A binder for this site on a bacterial transcriptional regulator of the HxlR family has to cover a chemically mixed surface. Helices, strands and loops all contribute, placing hydrophobic side chains among charged ones and beside exposed backbone. The problem is to bury the nonpolar parts while giving the polar groups suitable partners.

The target sequence is: MSTKNLYDGSCRIINSLNIISGKWKLPILCKLSPGNIRYNELKRQVRGITNIMLTRSLQELASHGLVVRIQHSNIPPHVEYGLTEHGKKLIPALDALKKWGEEQADFEQHEIKGYK

The starting antibody Fv is: VH: DVQLQESGPSLVKPSQTLSLTCSVTGDSITNSSWSWIRKFPGNRLEYMGYVDQSGRISYNPSLKSRISITRDTSKNQYYLDLNSVTTEDTATYYCANHDFGYWGQGTLVTVSA VL: DIVLTQSPATLSVTPGNSVSLSCRASQSVYKYLHWYQQKSHESPRLLIKYATKRESGIPSRFSGSGSGTDFTLSINSVETEDFGMYFCQQSLSSPYTFGGGTKLEIK

This is the structural model for those sequences.
């Protein structure tokens, strides 16, 4: 029997990971956290992402109500992306995870040297 | 570019409903979120609420029992209704887009008997 | 609600001098803090968005700084057209809130 995710949805952290997981979604959310940003600038800041992957990732985040597309003008088109009001509630959690990740990196550098 | 213009009565009696219209030109109201803000005598600004791109509503909780924001996409307008007004609702009312980069000129509404 | 406290309430300045206006939030708003100018009989005008990003068409003598709870609007070499009210506003959490304003007036 192949292993599947055995969580029944009772752990909200796992549900959160199902929504925001993947190669690109967290980097995108981190770059949107300081405020709205134009598509091309967002692409430049998320290093290595293609147009196809950026558009798909933004559509997936929008389908979960986390990201909104803002069109300021039709001619010439000016499009920005930003966090929804609900998406902004994720910012404290992302900040906490970033801070823990920095501590983890320090721990691995100084405390677990020699397990290589 | 985007222009917003408020319209409606300048005088409303206590206990009545204050009704205002915001007419938007230069963009479709389905492309953004649209807000109402008011400025009281004494320079205090209050965010009242918005309607988003999909027509969803968010209200300032201090007003939620009295406020209604609606829109008519065919007229490119959105509306404010504020029920059961008192003299404390006397203010200049503004419509604005979601990032408050575009504001209407404002309309003074006085609530008095 | 997130309270924004602006200081000073009034700031008198001779044109040509530089000033700084303060906005302090009751809790972190990260970079979701914006600055507006309102002159007599006019609508508010967006100056700075997201703490530091000058809006298109705003003179370079205006600049913003800060994040979290402490924010500053700086005006280098104040001009006579700059006198009026200045407001900060947060957009992190609904209801969005405004500061009480700083009046910039000629000394």
């Amino acid at each position: 029997m192949s292993t599947k995710n055995l969580y029944d949805g009772s752990c909200r952290i796992i549900n959160s990971l199902n929504i925001i997981s993947g190669k690109w979604k967290l980097p995108i959310l981190c770059k949107l956290s300081p405020g709205n940003i134009r598509y091309n600038e967002l692409k430049r800041q998320v290093r290595g992402i293609t147009n196809i992957m950026l558009t798909r990732s933004l559509q997936e985040l929008a389908s979960h109500g986390l990201v909104v597309r803002i069109q300021h003008s039709n001619i010439p088109p000016h499009v920005e992306y930003g966090l929804t009001e609900h998406g902004k509630k994720l910012i404290p959690a992302l900040d906490a995870l970033k801070k823990w990740g920095e501590e983890q990196a320090d721990f691995e550098q100084h405390e677990i040297k020699g397990y290589k | 570019d985007v222009q917003l213009q408020e319209s409606g009565p300048s005088l409303v009696k206590p206990s009545q409903t204050l009704s205002l219209t915001c007419s938007v030109t230069g963009d479709s109201i389905t492309n953004s979120s649209w807000s109402w803000i008011r400025k009281f005598p004494g320079n205090r600004l209050e965010y009242m609420g918005y309607v988003d791109q999909s027509g969803r509503i968010s209200y300032n909780p201090s007003l939620k029992s009295r406020i209604s924001i609606t829109r008519d996409t065919s007229k490119n307008q959105y509306y404010l209704d504020l029920n059961s007004v008192t003299t404390e609702d006397t203010a200049t009312y503004y419509c604005a887009n979601h990032d408050f980069g575009y504001w209407g000129q404002g309309t003074l509404v006085t609530v008095s008997a | 609600d997130i309270v924004l406290t602006q200081s000073p309430a009034t700031l008198s300045v001779t044109p040509g001098n530089s000033v700084s206006l303060s906005c302090r939030a009751s809790q972190s708003v990260y970079k979701y803090l914006h600055w507006y100018q309102q002159k007599s009989h006019e609508s508010p005008r967006l100056l700075i968005k997201y703490a530091t990003k000058r809006e298109s068409g705003i003179p370079s003598r205006f600049s913003g700084s800060g994040s979290g709870t402490d924010f500053t609007l700086s005006i280098n070499s104040v001009e006579t057209e700059d006198f009026g009210m200045y407001f900060c506003q947060q957009s992190l959490s609904s209801p969005y809130t405004f500061g009480g304003g700083t009046k910039l007036e000629i000394k």

Numbering runs sequentially along each chain, rather than by an antibody scheme. Every structure here is predicted and every binding outcome inferred from those predictions, with nothing measured.

At the start, light-chain Y30, K31, Y32 and Y50 lie against the target's S33 to N36 turn and its helical residues K88, I91 and P92. The light-chain S91 backbone hydrogen-bonds to target K88, and heavy-chain Q53 to the backbone of target R69. This is the initial working design.

Following light-chain Y32T, the target is predicted to be bound about as well as by the working design. The tyrosine hydrogen-bonds to the target's S33 backbone and rests against S33, G35, K88 and I91. Threonine only grazes target A62 and G65, because the antibody adopts a different pose. The tie therefore says little about threonine's fit at the original site, and the tyrosine stays.

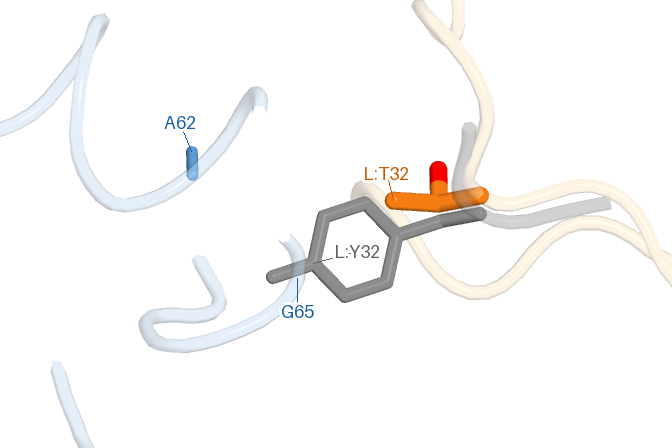
Light-chain Y32T near target A62 and G65, with the old binder laid onto the new pose, the old side chain gray, the new one orange and target residues blue. Only one of the repeated predictions is pictured each time, with dashes for its possible hydrogen bonds; a bond that most other predictions lack is treated as absent in the text.

With light-chain Y32H, the binder is expected to bind the target far less avidly. No reliable pose emerges to replace the tyrosine's contacts. Histidine is aromatic but shorter and more polar, so it plausibly cannot both reach the target's S33 backbone and cover I91. The mutation is dropped.

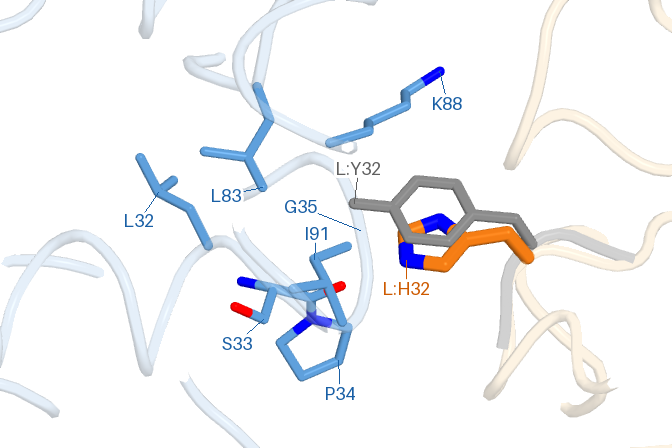
Light-chain Y32H laid onto the earlier pose, with target S33, G35, K88 and I91.

All told, the light-chain Y30F+Y50H variant is predicted to bind much more weakly, and it has no dependable pose. Light-chain Y30 normally covers target I91 and P92, while light-chain Y50 lies on target G35 and N36 and hydrogen-bonds to N36. One mutation removes a hydroxyl and the other shortens a ring's reach. Either could be responsible, and neither is kept.

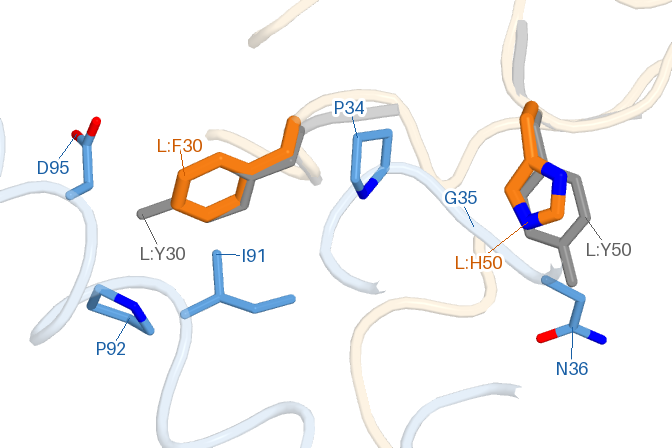
Light-chain Y30F+Y50H laid onto the earlier pose, with target G35, N36, I91 and P92.

Following light-chain Y32W, modelled binding is better than that of the working design. Tryptophan keeps the hydrogen bond to the target's S33 backbone and the packing on S33, G35, K88 and I91, and extends onto P34. The indole appears to suit this spot by offering a broader nonpolar face while still carrying a hydrogen-bond donor. It enters the working design.

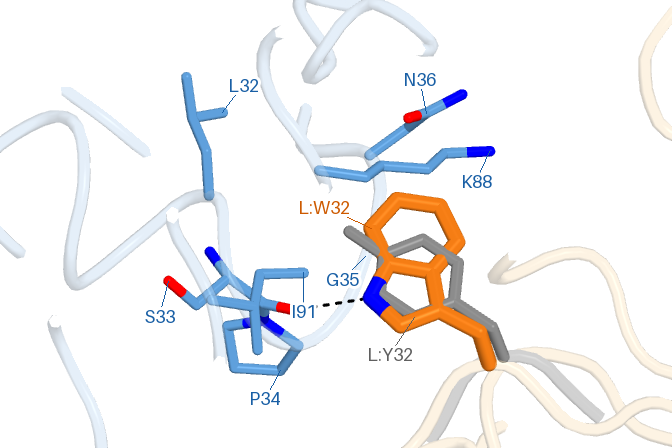
Light-chain Y32W among target S33, P34, G35, K88 and I91.

With light-chain Y30L+Y50S, predicted binding falls sharply and the complex cannot be placed with confidence. In the working design, light-chain Y30 now spans target I91, P92 and D95, and light-chain Y50 bonds to both the side chain and backbone of target N36. Leucine lacks the flat ring and serine the reach, though their effects cannot be separated. Both tyrosines stay.

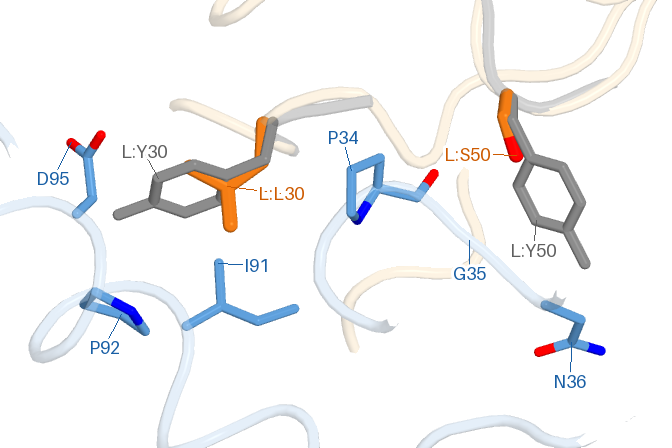
Light-chain Y30L+Y50S laid onto the earlier pose, with target N36, I91, P92 and D95.

Overall, the heavy-chain N31Y variant is computed to bind about as strongly as the working design. The asparagine in CDR-H1 only brushes target I70 and Q71, whereas tyrosine settles against Q71. Meanwhile light-chain Y96 stops packing on target E85, which may cancel the gain. The mutation is not taken up.

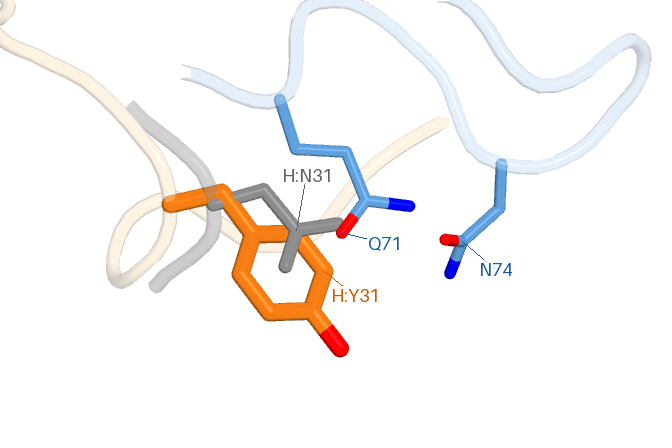
Heavy-chain N31Y beside target Q71 and N74.

Following heavy-chain S32G+D99Y, the target should be bound about as well as before, according to the prediction. Heavy-chain position 32 makes no lasting contact as serine or glycine. The new CDR-H3 tyrosine reaches target I70 and H72, which the aspartate does not, but heavy-chain H98 loses its hold on I70. This looks like one ring replacing another, and the pair is left out.

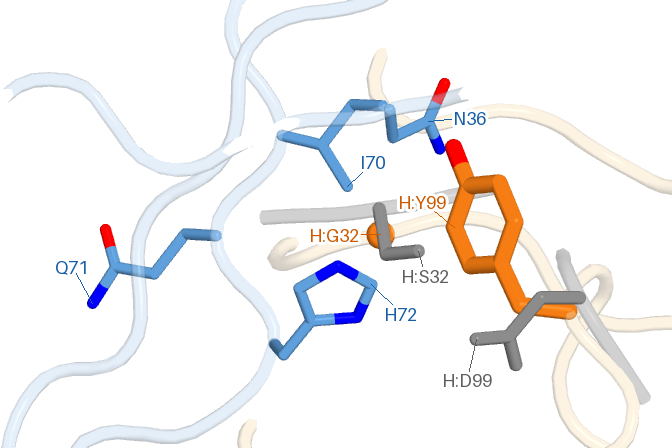
Heavy-chain S32G+D99Y with target I70, Q71 and H72.

With heavy-chain Y50D + light-chain Y30I, the binder is expected to bind far less avidly, and no trustworthy pose is found. Heavy-chain Y50 only skims target E85, but an aspartate there could repel that glutamate. Isoleucine also removes the light-chain ring lying over target I91, P92 and D95. Both explanations are plausible, and both mutations are discarded.

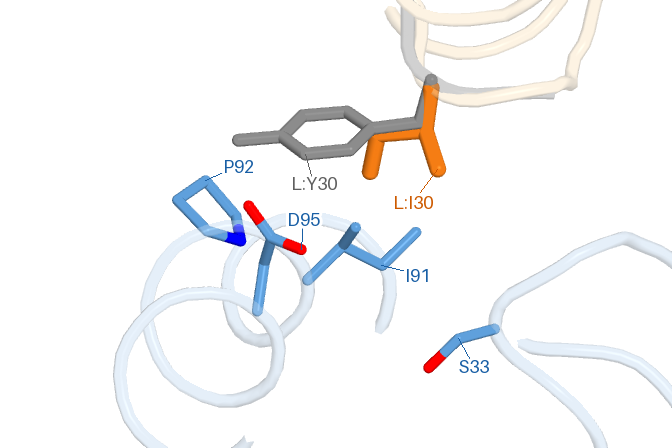
Light-chain Y30I laid onto the earlier pose, with target I91, P92 and D95.

Taken together, heavy-chain D99Y + light-chain K49R leaves predicted binding about the same. The tyrosine again meets target I70 and H72 while heavy-chain H98 loses I70. In the light-chain framework, arginine forms a salt bridge with target E80, which the lysine hardly reaches. That favorable pairing brings no net benefit here, so the working design is unchanged.

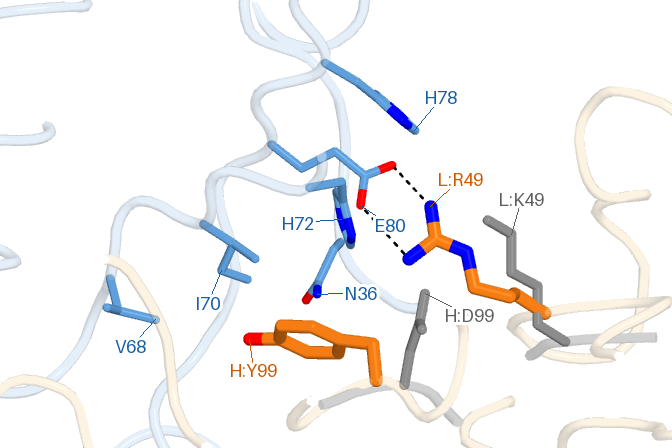
Heavy-chain D99Y and light-chain K49R with target I70, H72 and E80.

Following heavy-chain D27S+N31Y, the target is predicted to be bound better than by the working design. The aspartate has only glancing contact with target Q71, S73 and N74, but serine hydrogen-bonds to the H72 backbone. Heavy-chain Y31 packs on target Q71 and pairs with it backbone to backbone. Heavy-chain G26 pairs likewise with target N74, and heavy-chain V2 meets target S73, although heavy-chain D99 comes close to the like charge of target E80.

Since N31Y alone makes no clear difference, the small, uncharged serine probably helps CDR-H1 seat along this edge, by itself or together with the tyrosine. Both are carried forward.

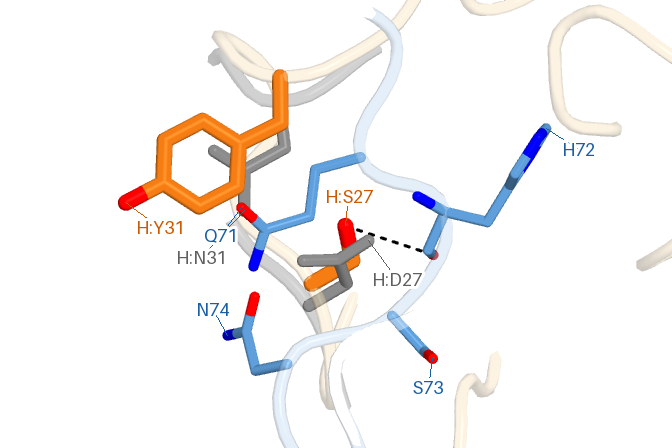
Heavy-chain D27S+N31Y along target Q71, H72, S73 and N74.

With heavy-chain Y31I + light-chain W32Y, the modelled binder holds the target far less avidly. Isoleucine still touches target Q71 but loses the backbone pairing. The restored light-chain tyrosine keeps its bond to the target's S33 backbone, yet no longer covers P34 and G35. Light-chain Y50 also loses its bond to the target's N36 backbone, and light-chain Y96 its bond to target K88. Both chains seem to loosen, and the pair is set aside.

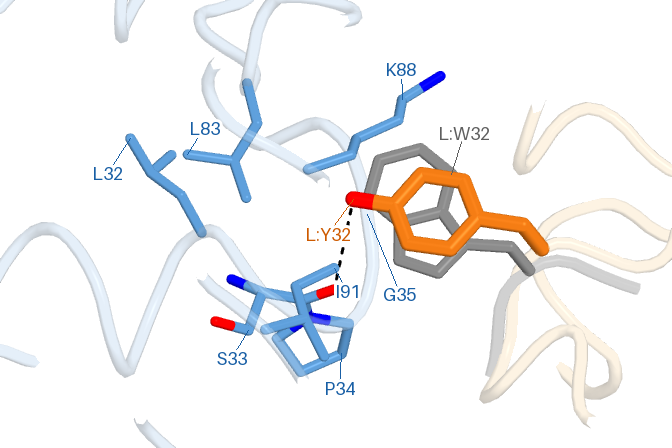
Light-chain W32Y among target S33, P34, G35, K88 and I91.

On balance, the heavy-chain G26S+Y31H variant is predicted to bind no differently. Serine preserves the backbone pairing with target N74, and histidine preserves that with target Q71, though the tyrosine's packing on Q71 is gone. This suggests that the backbone bonds matter more here than that packing. The working design keeps its glycine and tyrosine.

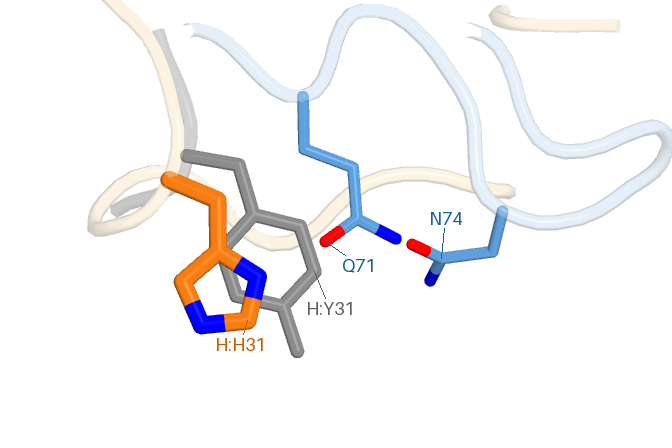
Heavy-chain Y31H beside target Q71 and N74.

Following heavy-chain S28R + light-chain Y96L, computed binding is worse than that of the working design. Heavy-chain position 28 only grazes target N74 with either side chain. Light-chain Y96 hydrogen-bonds to target E85 and K88 and leans on E85, while leucine makes no stable contact. Heavy-chain Y50 and light-chain S94 pick up bonds to E85, apparently without making up the loss. The missing tyrosine is the likelier cause, and neither mutation is kept.

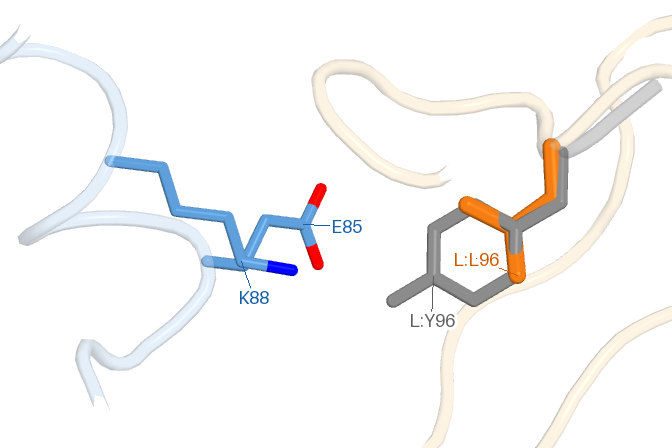
Light-chain Y96L near target E85 and K88.

With light-chain W32S+Y96N, the binder is predicted to bind far less avidly and has no convincing pose. Both replacements can form hydrogen bonds, but they are probably too short to cover the target's S33 to G35 turn or bridge its E85 and K88 as the aromatic residues do. Their separate effects are unknown, and the pair is dropped.

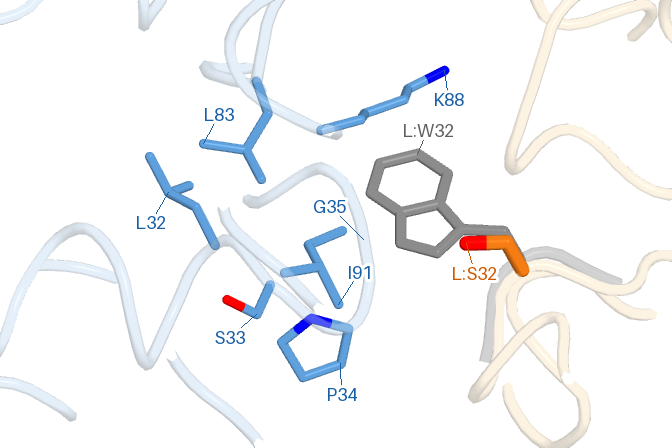
Light-chain W32S laid onto the earlier pose, with target S33, P34, G35, K88 and I91.

All told, the heavy-chain Y50W + light-chain K49R variant is expected to bind more strongly. Tryptophan lies against target E85, which the tyrosine only skims. Light-chain K49 already forms a salt bridge with target E80 in this working design, and arginine maintains it. Elsewhere, heavy-chain V2 gains target H72, heavy-chain Y31 packs on target S73 and bonds to N74, and the like-charge approach of heavy-chain D99 to E80 disappears. The gain may come from a better overall seating and cannot be assigned to either mutation. Both join the working design.

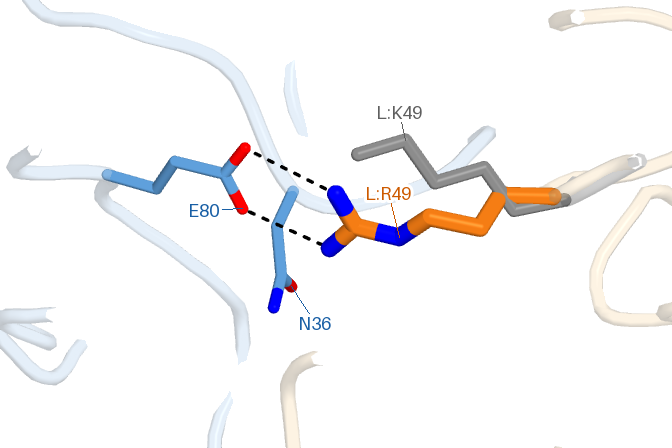
Light-chain K49R with target N36 and E80.

Following light-chain W32R+R49W, predicted binding is far worse, with no reliable pose. The exchange removes the indole from the target's S33 to G35 turn and puts a positive charge near target K88, while taking away the salt-bridge partner of target E80. Either mismatch could be enough, and the exchange is not retained.

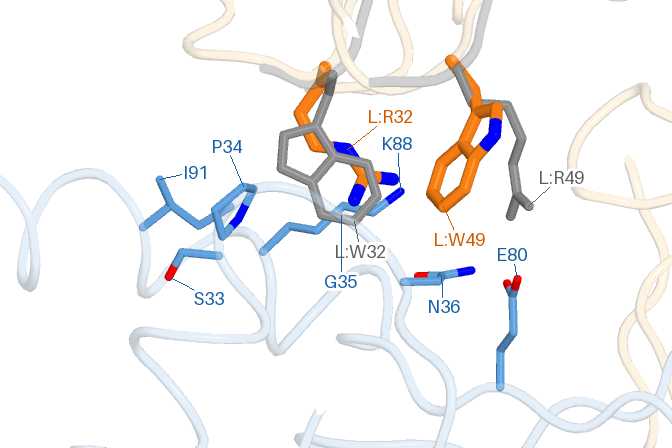
Light-chain W32R+R49W laid onto the earlier pose, with target S33, P34, E80 and K88.

With heavy-chain Y102L, the binder is computed to bind less avidly. This CDR-H3 tyrosine both packs on target H72 and hydrogen-bonds to it, whereas leucine has no persistent contact. Heavy-chain V2 also loses H72, and heavy-chain Y31 loses its packing on target S73 and its bond to N74. The tyrosine thus appears to steady the neighboring contacts on this loop, and it stays.

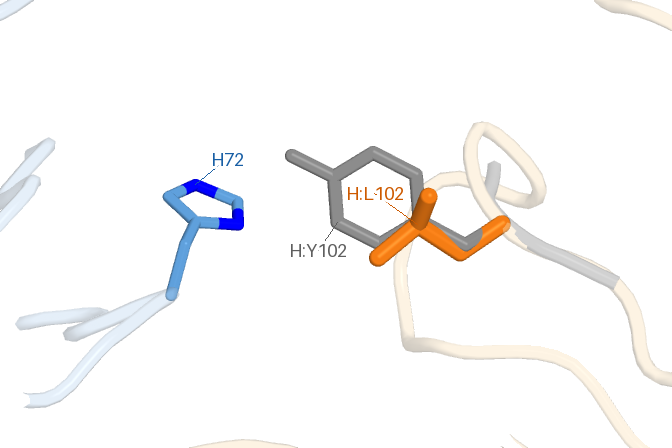
Heavy-chain Y102L beside target H72.

Overall, the heavy-chain G26S + light-chain Y30V variant is predicted to bind much more weakly, without a credible pose. The glycine pairs with the target's N74 backbone, a bond that serine preserves in the earlier G26S+Y31H trial. Suspicion therefore falls on valine, which is probably too small to cover target I91, P92 and D95 as the tyrosine does. Neither mutation is adopted.

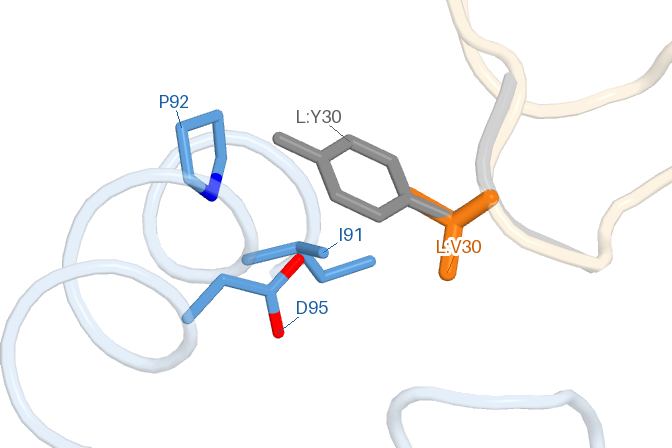
Light-chain Y30V laid onto the earlier pose, with target I91, P92 and D95.

The best design carries heavy-chain D27S+N31Y+Y50W and light-chain Y32W+K49R. It is predicted to bind far better than the starting antibody, with a confidently modelled interface.

Its sequence is: VH: DVQLQESGPSLVKPSQTLSLTCSVTGSSITYSSWSWIRKFPGNRLEYMGWVDQSGRISYNPSLKSRISITRDTSKNQYYLDLNSVTTEDTATYYCANHDFGYWGQGTLVTVSA VL: DIVLTQSPATLSVTPGNSVSLSCRASQSVYKWLHWYQQKSHESPRLLIRYATKRESGIPSRFSGSGSGTDFTLSINSVETEDFGMYFCQQSLSSPYTFGGGTKLEIK

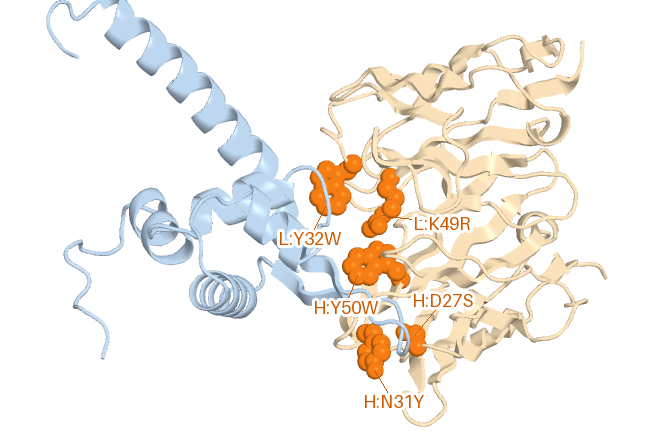
The whole final complex, with the target pale blue, the binder pale orange and side chains that differ from the start as orange spheres.

Across the target's S33 to G35 turn and neighboring K88 and I91, the predictions favor a broad aromatic side chain with a hydrogen-bond donor. Tryptophan at light-chain 32 is the best tried, and its benefit is shown by a single mutation. They also favor keeping light-chain Y30 over target I91, P92 and D95, and light-chain Y50 at target N36. Every variant replacing either loses its pose, although each includes another mutation.

Along target Q71 to N74, the predictions favor backbone pairing with CDR-H1, supported by serine at heavy-chain 27 and tyrosine or histidine at 31. Target H72 is better served by heavy-chain Y102 than by leucine, and heavy-chain F100 lies across target I70, H72 and H78, though it is never varied. The target's charged residues appear best matched by a positive side chain at light-chain 49 for E80, light-chain Y96 for E85 and K88, and an aromatic at heavy-chain 50, tryptophan in the best design, against E85.

Adding a ring at heavy-chain 99 brings no predicted gain in the pairs tried. The changes to avoid, as far as these predictions show, are small or aliphatic replacements for the contacting aromatics and, less certainly, like charges beside target E85 or K88.